# Antibody Fv changes against a Burkholderia crAss001_48 related protein

The target is a crAss001_48 related protein from Burkholderia, possibly a single domain of it.

Target sequence: MTVANRPDYQQRVIDEREQLAERLVSLERFVASQKFMELHRCDRFLLSAQLGAMKQYEQLLQERIWRFE

Starting Fv, numbered sequentially along each chain: VH: EVKLQESGPSLVKPSQTLSLTCSVTGDSVTSNYYSWIRQFPGNRLEYMGFVSLAGRTYYNPSLKSRISITRDTSKNQYYLDLNSVTTEDTAVYYCANGPFIYWGQGTTVTVSS VL: DIELTQSPATLSVTPGNSVSISCRASQSIKRKGRFSHLFWYQQKSHESPRLLIKYADILQSGIPSRFSGSGSGTDFTLSINSVETEDLAVYFCQQAYNKRVTFGGGTKLEIK

Folding the sequences together gives this model.
Amino acid sequence: MTVANRPDYQQRVIDEREQLAERLVSLERFVASQKFMELHRCDRFLLSAQLGAMKQYEQLLQERIWRFE
Amino acid sequence: EVKLQESGPSLVKPSQTLSLTCSVTGDSVTSNYYSWIRQFPGNRLEYMGFVSLAGRTYYNPSLKSRISITRDTSKNQYYLDLNSVTTEDTAVYYCANGPFIYWGQGTTVTVSS
Amino acid sequence: DIELTQSPATLSVTPGNSVSISCRASQSIKRKGRFSHLFWYQQKSHESPRLLIKYADILQSGIPSRFSGSGSGTDFTLSINSVETEDLAVYFCQQAYNKRVTFGGGTKLEIK
């Protein structure tokens, strides 16, 4: 088991990506819910745009993590 | 609304290179992973690989020596090149985005003499 | 590679009845934080696959609520309550746990 000779900033990126991935799935679940459909159309737009931004951010963090290998 | 459209030849001779284009509208080719998937006769799906947001590529190991995926960000397109094809490469080829794959309509490629 | 085994290969149903399709992964595809990277697709004749279910149990926008997904880790189920004739299709599971994306072999749903 290789346990951390990893620089601290690399571990922070890995942790951030994992936390973001969890929040991303939670937002996916909310956007798919009936409560989401009951929101004002402006709020539905903003939350959908937020989901898109979070997906792109998660993908960029994953790319940075690949560079640590 | 994201749309993907495959284009390229429908017939390729054995030993030649299969070259396909995916045109993307409604999203930037740099805003997501963009993938190629193929479907063989009999419905089996095979993931071929992707180009990432930063332009890194991943290739299915079964194809690694023969496959190349590239992109042209100014045209908002990405490409598949598959070298040294055989009749076993006859399939419907799809382009798709991300791990939540949204698919193009597919293009049928037959490898035959 | 993570193999996905679907069962049954073919399923026949009378409209109005309910069906379930199984997908089993050769190893766990569950991440920390309680979600699995398992996706379900519907493919009608002469069409490309259409995404139905994300992360094992989240319904894609625009998909009828008679479709649902369940399961975690290695064992997953797609359920169709009150099947309609338009549901005639092949259904695939797919995992994206790692960049070695794989698909199940498909389940053909036929209408009696």
């Amino acid at each position: 088991m290789t346990v951390a000779n990893r620089p601290d900033y690399q571990q922070r990126v890995i942790d951030e990506r994992e936390q973001l991935a969890e929040r991303l799935v939670s937002l996916e679940r909310f956007v798919a819910s009936q409560k989401f459909m009951e929101l004002h159309r402006c709020d539905r737009f903003l939350l959908s745009a937020q989901l898109g931004a979070m997906k792109q951010y998660e993908q960029l963090l994953q790319e940075r993590i690949w560079r640590f290998e | 609304e994201v749309k993907l459209q495959e284009s390229g030849p429908s017939l390729v001779k054995p030993s030649q290179t299969l070259s396909l284009t995916c045109s993307v509208t409604g999203d930037s080719v740099t805003s997501n992973y963009y993938s190629w998937i193929r479907q063989f006769p009999g419905n089996r799906l095979e993931y071929m690989g992707f180009v990432s947001l930063a332009g890194r590529t991943y290739y299915n190991p079964s194809l690694k020596s023969r496959i190349s995926i590239t992109r042209d960000t100014s045209k908002n397109q990405y490409y598949l090149d598959l070298n040294s094809v055989t009749t076993e490469d006859t399939a419907v080829y799809y382009c798709a985005n991300g791990p939540f794959i949204y698919w193009g309509q597919g293009t049928t490629v037959t490898v035959s003499s | 590679d993570i193999e996905l085994t679907q069962s049954p290969a073919t399923l026949s149903v009378t409209p109005g009845n309910s069906v379930s399709i199984s997908c089993r992964a050769s190893q766990s595809i569950k991440r920390k934080g309680r979600f699995s990277h398992l996706f379900w697709y519907q493919q009608k004749s002469h069409e490309s696959p259409r995404l139905l279910i994300k992360y094992a149990d989240i319904l894609q926008s625009g998909i009828p609520s008679r479709f649902s997904g369940s399961g975690s880790g290695t064992d997953f189920t797609l359920s169709i309550n009150s099947v309609e004739t338009e549901d005639l299709a092949v259904y695939f599971c797919q995992q994206a746990y790692n960049k070695r994306v794989t698909f199940g072999g498909g389940t053909k749903l036929e209408i009696k």

The structures and binding effects here are computed rather than measured, so they may be mistaken.

## Heavy Asn32→Thr, light Lys54→Arg and Tyr55→Arg

Bottom line on this mutant: much poorer predicted binding. In the starting design, our first reference, heavy Asn32 hydrogen-bonds to target Gln59, light Lys54 forms a salt bridge with target Glu28, and light Tyr55 rests against target Val25. Arginine is plausibly a poor partner for that greasy valine, but the mutant has no reliable docking geometry to inspect.

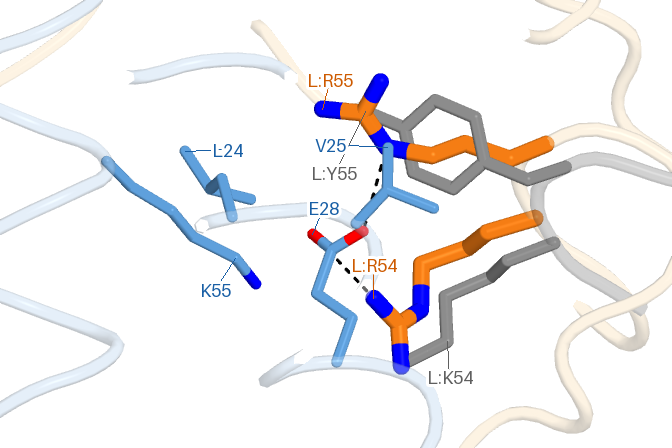
Light Tyr55→Arg and Lys54→Arg near target Val25 and Glu28, with old side chains gray, new ones orange and target residues blue. Each close-up shows one of several predicted models, with close polar atoms joined by dashes; some don't hold up in repeat predictions, and the text doesn't count them.

## Heavy Ser52→Tyr, light Lys54→Arg and Tyr55→Lys

If these changes go in, binding is expected to weaken sharply. Heavy Ser52 hydrogen-bonds to target Glu63, and tyrosine may be too long to do that job. The light changes again put a charge beside target Val25 and alter the partner of Glu28. No convincing complex emerges.

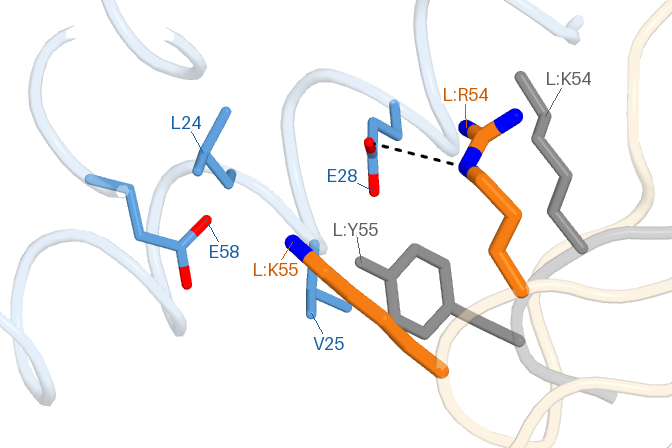
Light Tyr55→Lys and Lys54→Arg near target Val25 and Glu28.

## Heavy Tyr33→Val, light Gly33→Lys and Phe35→Ile

This set seems to hurt predicted binding. Heavy Tyr33 lies against target Gln59 and Trp66, whereas valine reaches only Gln59. Light Ile35 keeps target Val25 and trades Ala21 for Glu22, which light Lys33 also contacts. Light Arg31 gains a salt bridge to target Glu18, so the lost aromatic contact with Trp66 is my main suspect.

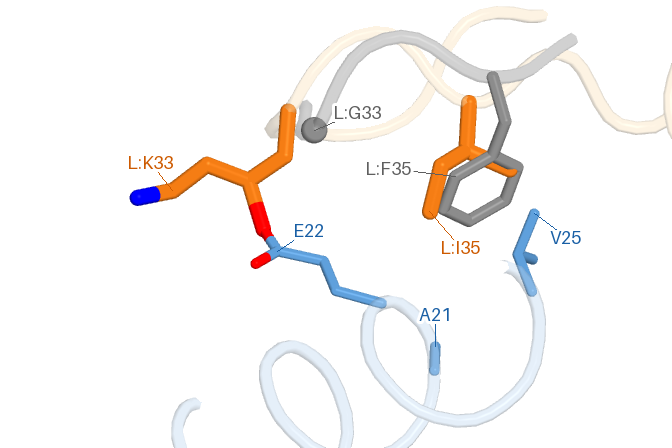
Light Phe35→Ile and Gly33→Lys beside target Ala21, Glu22 and Val25.

## Heavy Ala54→Leu and Ile101→Thr, light Phe35→Ile and Lys99→Tyr

The computed verdict is improved binding, and this becomes the reference. Heavy Ala54 only grazes target Glu63, while leucine packs against it and adds a backbone hydrogen bond. Light Tyr99 replaces lysine against target Trp66, and ring against ring may be the better match. Light Ile35 again shifts from target Ala21 to Glu22 while holding Val25. Heavy position 101 stays out of contact, and no single change can claim the gain.

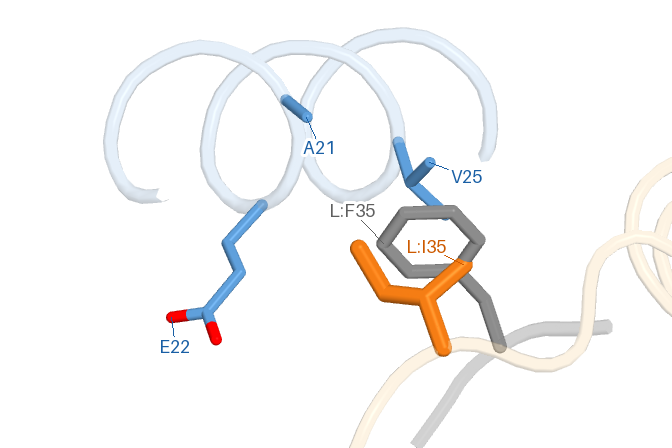
Light Phe35→Ile beside target Ala21, Glu22 and Val25.

## Heavy Leu54→His, light Arg34→Asn and Lys54→Asn

With these introduced, predicted binding falls steeply, and the Fv finds no dependable placement. Light Arg34 and Lys54 pair with target Glu22 and Glu28, respectively, and neutral asparagine can supply neither salt bridge. That seems a likely cost, although histidine also replaces the heavy Leu54 that sits against target Glu63.

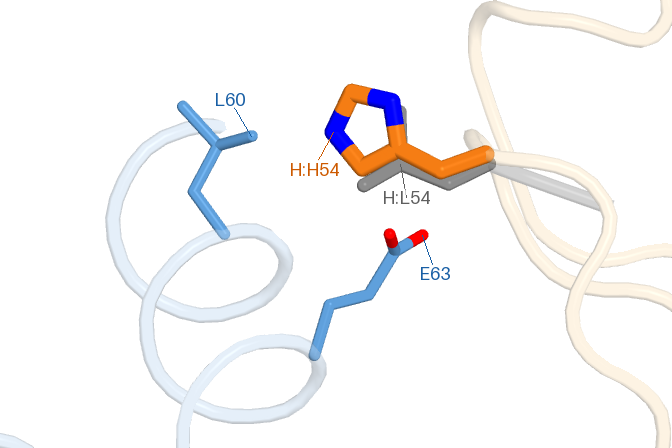
Heavy Leu54→His near target Leu60 and Glu63.

## Heavy Leu54→Ala and Phe100→Leu, light Arg34→Lys

These changes seem not to matter for predicted binding, so the reference stays. Light Lys34 preserves both the packing and the salt bridge with target Glu22. Heavy position 100 makes no lasting contact either way. Heavy Ala54 gives up nearly all contact with target Glu63, suggesting that the leucine is dispensable unless the other changes compensate.

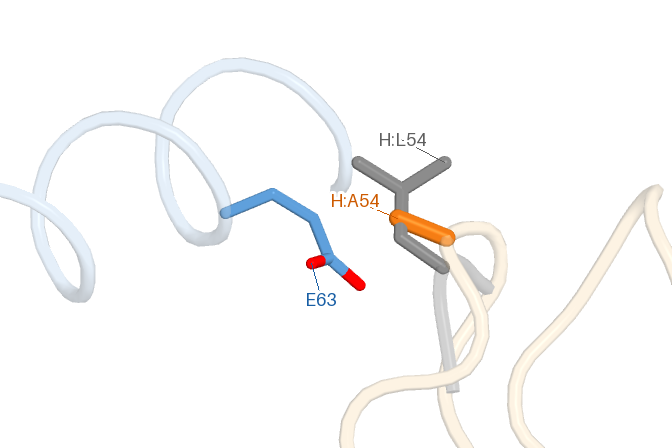
Heavy Leu54→Ala beside target Glu63.

## Heavy Tyr33→Ser and Ser52→Lys, light Leu59→Val

Bottom line here: far weaker modelled binding, with no trustworthy arrangement of the complex. In the reference, heavy Tyr33 and light Leu59 only brush target Gln59 and Ala32, respectively, while heavy Ser52 hydrogen-bonds to target Glu63. Lysine complements that glutamate in charge, but may not fit where serine does.

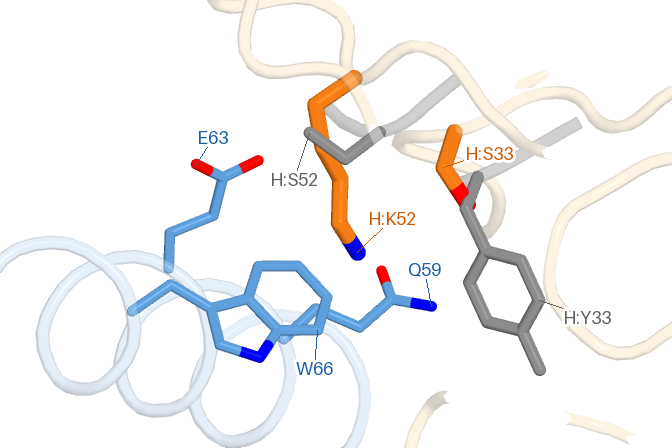
Heavy Ser52→Lys and Tyr33→Ser near target Gln59, Glu63 and Trp66.

## Light Gly33→Lys, Arg34→Lys and Ser36→Thr

If this trio is introduced, binding is predicted to improve, making it the new reference. Light Lys33 forms a salt bridge to target Glu18, where glycine made no steady contact. Light Lys34 now only skims target Glu22, losing the arginine's salt bridge, and light position 36 stays off the target. Light Ile35 adds target Ala21 to its contacts, so the whole loop may be sitting more snugly.

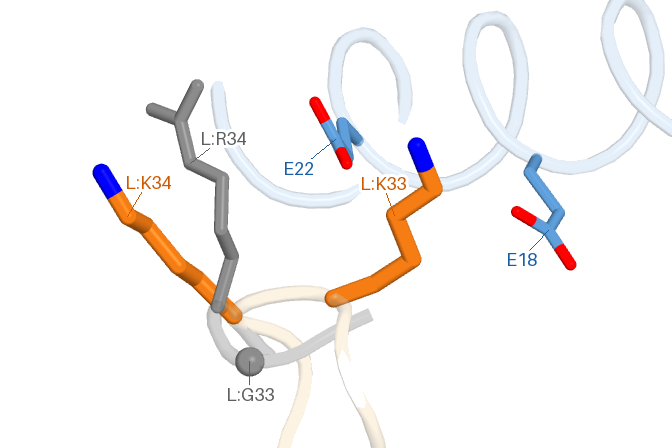
Light Arg34→Lys and Gly33→Lys near target Glu18 and Glu22.

## Heavy Ser31→Asn and Tyr33→Gln, light Lys32→Asn and Ile58→Trp

This combination appears to hurt badly, and the prediction yields no credible complex. The first three original residues make only glancing contacts, around target Gln56, Gln59 and Glu18. Light Ile58, however, nestles against target Glu28 and Arg29, where tryptophan could be too bulky.

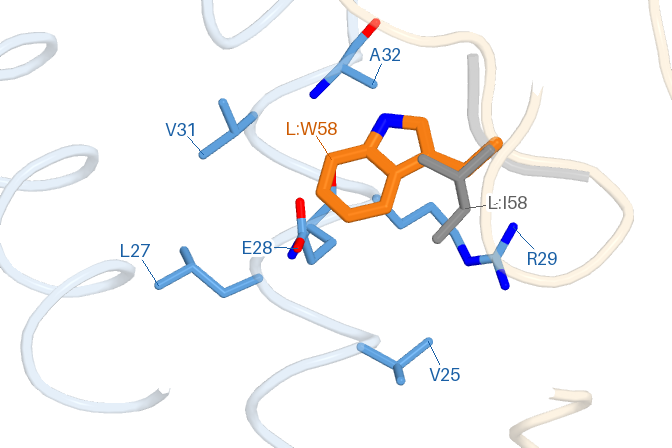
Light Ile58→Trp near target Glu28, Arg29 and Ala32, with the mutant overlaid on the reference's pose.

## Light Ile35→Gly, Tyr55→Lys and Asp57→Asn

The short version is much poorer predicted binding and no settled binding mode. Light Ile35 covers target Ala21, Glu22 and Val25, light Tyr55 also covers Val25, and light Asp57 pairs with target Arg29. Stripping the hydrophobic cover from Val25 while neutralizing a salt bridge probably removes much of the light chain's grip.

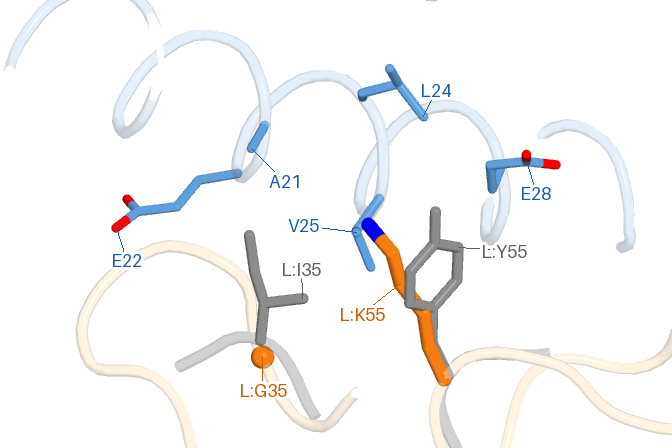
Light Ile35→Gly and Tyr55→Lys near target Ala21, Glu22 and Val25, with the mutant overlaid on the reference's pose.

## Heavy Tyr58→Gln and Phe100→Leu, light His37→Glu

Make these changes and modelled binding improves, so all three carry forward into the reference. None of these positions holds a steady contact with the target, before or after. Heavy Ser52 does gain packing against target Trp66, hinting at a shift in the loop, but the contacts don't really explain the result.

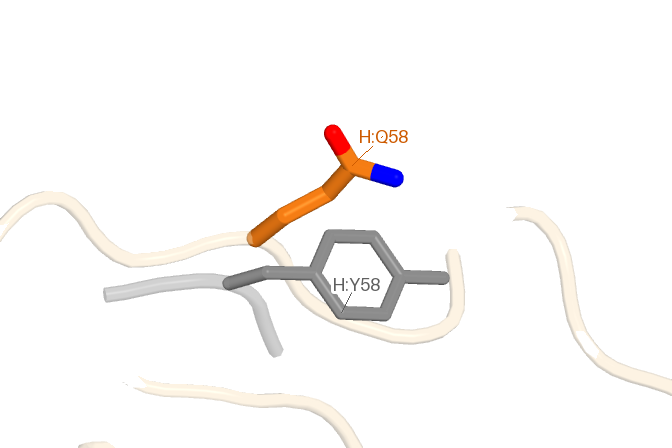
Heavy Tyr58→Gln, with no target residue near enough to draw.

## Heavy Tyr33→Val and Ser52→Lys, light Lys54→Arg

My note on this one: it seems very damaging to predicted binding, and the docking is unresolved. Heavy Ser52 now touches both target Glu63 and Trp66, so a long replacement may crowd them. Heavy Tyr33 only grazes target Gln59 in the reference, and light Arg54 keeps the charge that pairs with target Glu28. All three changes have appeared in other losing mutants, so the blame can't be divided.

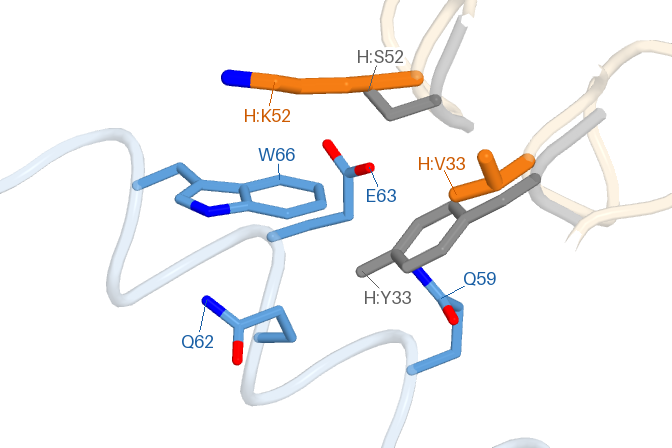
Heavy Ser52→Lys and Tyr33→Val near target Gln59, Glu63 and Trp66.

## Heavy Ser31→Ile and Arg56→Leu, light Ile58→Val

Bottom line on these three: a large predicted loss of binding. Heavy Leu56 still lies against target Trp66 but loses the arginine's salt bridge to Glu69. Heavy Ile31 keeps the backbone hydrogen bond to target Gln56, yet neighboring heavy Asn32 loses its bond to Gln59. Light Val58 retains target Glu28 and Arg29. The two missing polar links seem to outweigh new packing by heavy Tyr33 and Leu53.

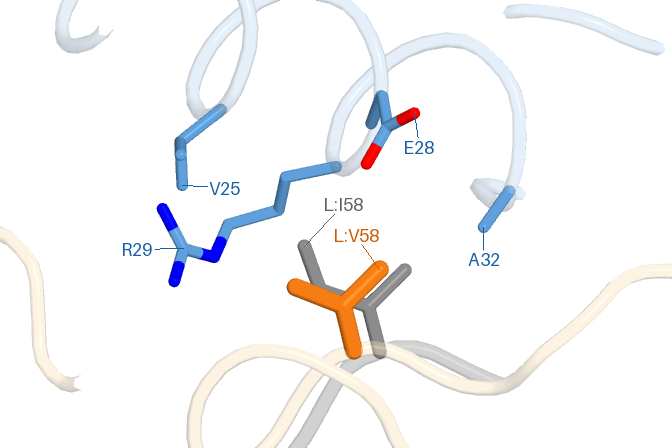
Light Ile58→Val beside target Glu28 and Arg29.

## Heavy Tyr33→Arg, light Ile35→Thr and Tyr99→Val

If these are introduced, binding is expected to weaken. Heavy Arg33 gains a backbone hydrogen bond to target Gln59 and packing against Trp66, while the backbone bond to target Glu63 moves from heavy Leu54 to Leu53. The cost probably lies in the light chain. Its Thr35 only brushes target Ala21, Glu22 and Val25, and its Val99 loses the tyrosine's hold on target Gln62 and Trp66.

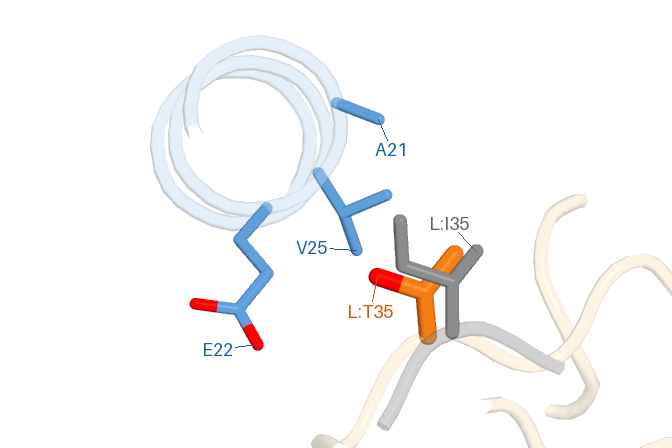
Light Ile35→Thr beside target Ala21, Glu22 and Val25.

## Heavy Tyr33→Gln, light Ile35→Val and Asp57→Tyr

This mutant seems to hurt computed binding severely. Light Val35 keeps the isoleucine's contacts, and heavy Gln33, like the tyrosine, touches the target only lightly. The clearest loss is the salt bridge from light Asp57 to target Arg29, which neutral tyrosine hardly reaches. A new backbone hydrogen bond from heavy Leu53 to target Glu63 apparently doesn't compensate.

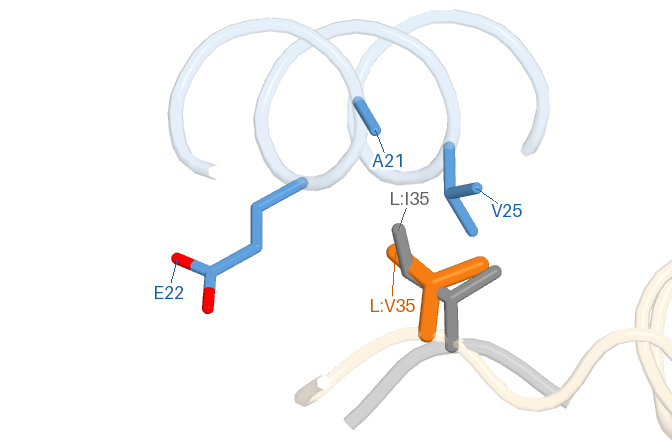
Light Ile35→Val beside target Ala21, Glu22 and Val25.

## Heavy Tyr33→Phe and Arg56→Tyr, light Lys54→Leu and Tyr55→Pro

The upshot is far poorer predicted binding, without a believable complex. Heavy Arg56 and light Lys54 lose the charges that pair with target Glu69 and Glu28. Proline replaces the light Tyr55 ring over target Val25 and may distort the loop. Dropping the hydroxyl from heavy Tyr33, which just grazes target Gln59, looks mild by comparison.

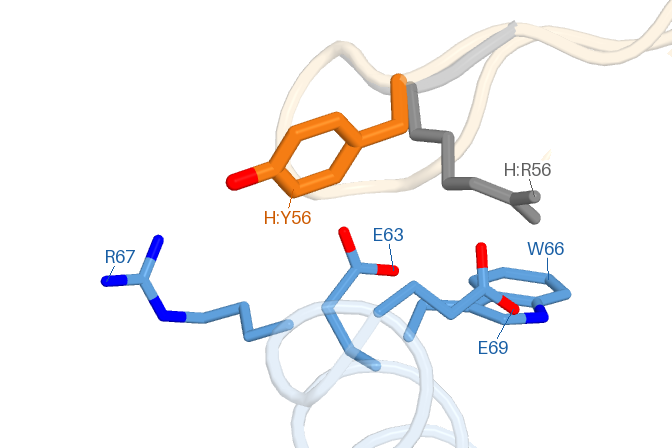
Heavy Arg56→Tyr near target Trp66, Arg67 and Glu69, with the mutant overlaid on the reference's pose.

## Heavy Leu54→Lys, light Ile35→Asn and Tyr99→Gln

With these changes, binding is predicted to weaken greatly, and no placement is reliable. Heavy Leu54 packs against target Glu63, light Ile35 against target Ala21, Glu22 and Val25, and light Tyr99 against target Gln62 and Trp66. All become more polar. Since alanine was tolerated at heavy 54, I suspect the lost light chain packing, though lysine could bring its own problems.

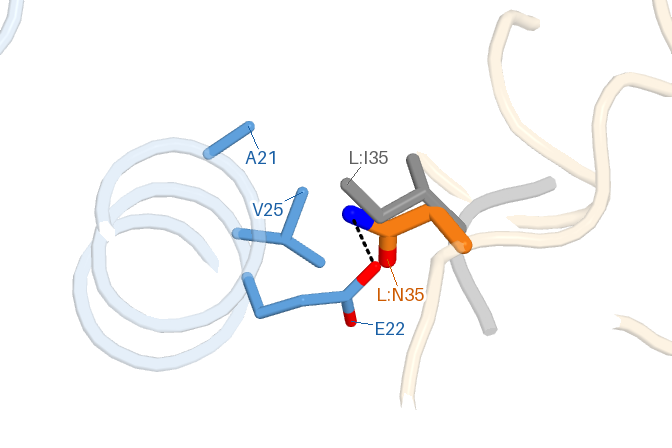
Light Ile35→Asn near target Ala21, Glu22 and Val25.

## What this target wants from a binder

The best design is the reference set by heavy Tyr58→Gln, heavy Phe100→Leu and light His37→Glu. It also carries heavy Leu54 and Thr101 and light Lys33, Lys34, Ile35, Thr36 and Tyr99. Its modelled interface is confident, and its predicted binding is far better than at the start.

Final sequence: VH: EVKLQESGPSLVKPSQTLSLTCSVTGDSVTSNYYSWIRQFPGNRLEYMGFVSLLGRTQYNPSLKSRISITRDTSKNQYYLDLNSVTTEDTAVYYCANGPLTYWGQGTTVTVSS VL: DIELTQSPATLSVTPGNSVSISCRASQSIKRKKKITELFWYQQKSHESPRLLIKYADILQSGIPSRFSGSGSGTDFTLSINSVETEDLAVYFCQQAYNYRVTFGGGTKLEIK

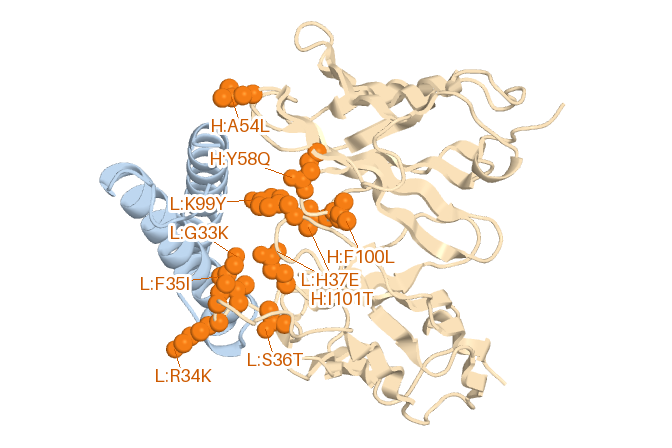
The final complex, with the target pale blue, the binder pale orange and side chains that differ from the start as orange spheres.

The predictions favor hydrophobic cover on two helical patches. Around target Val25, that means light Ile35 and Tyr55, with medium-sized light Ile58 against target Glu28 and Arg29. Around target Trp66, it means aromatic heavy Phe50 and light Tyr99, with heavy Leu53 nearby against target Gln59 and Leu60.

They also favor three charge pairs: light Lys54 with target Glu28, light Asp57 with target Arg29, and heavy Arg56 with target Glu69. Small polar residues supply hydrogen bonds, from heavy Asn32 to target Gln59 and heavy Ser52 to target Glu63. The backbones of heavy Ser31 and Leu54 add bonds to target Gln56 and Glu63.

The predictions argue against neutralizing those pairs, enlarging heavy Ser52 or light Ile58, and putting small or polar side chains at light 35, 55 or 99. Every mutant that replaces heavy Tyr33 also fares worse, despite its slight contact in later references. Because the changes always come in groups, each of these preferences is an inference.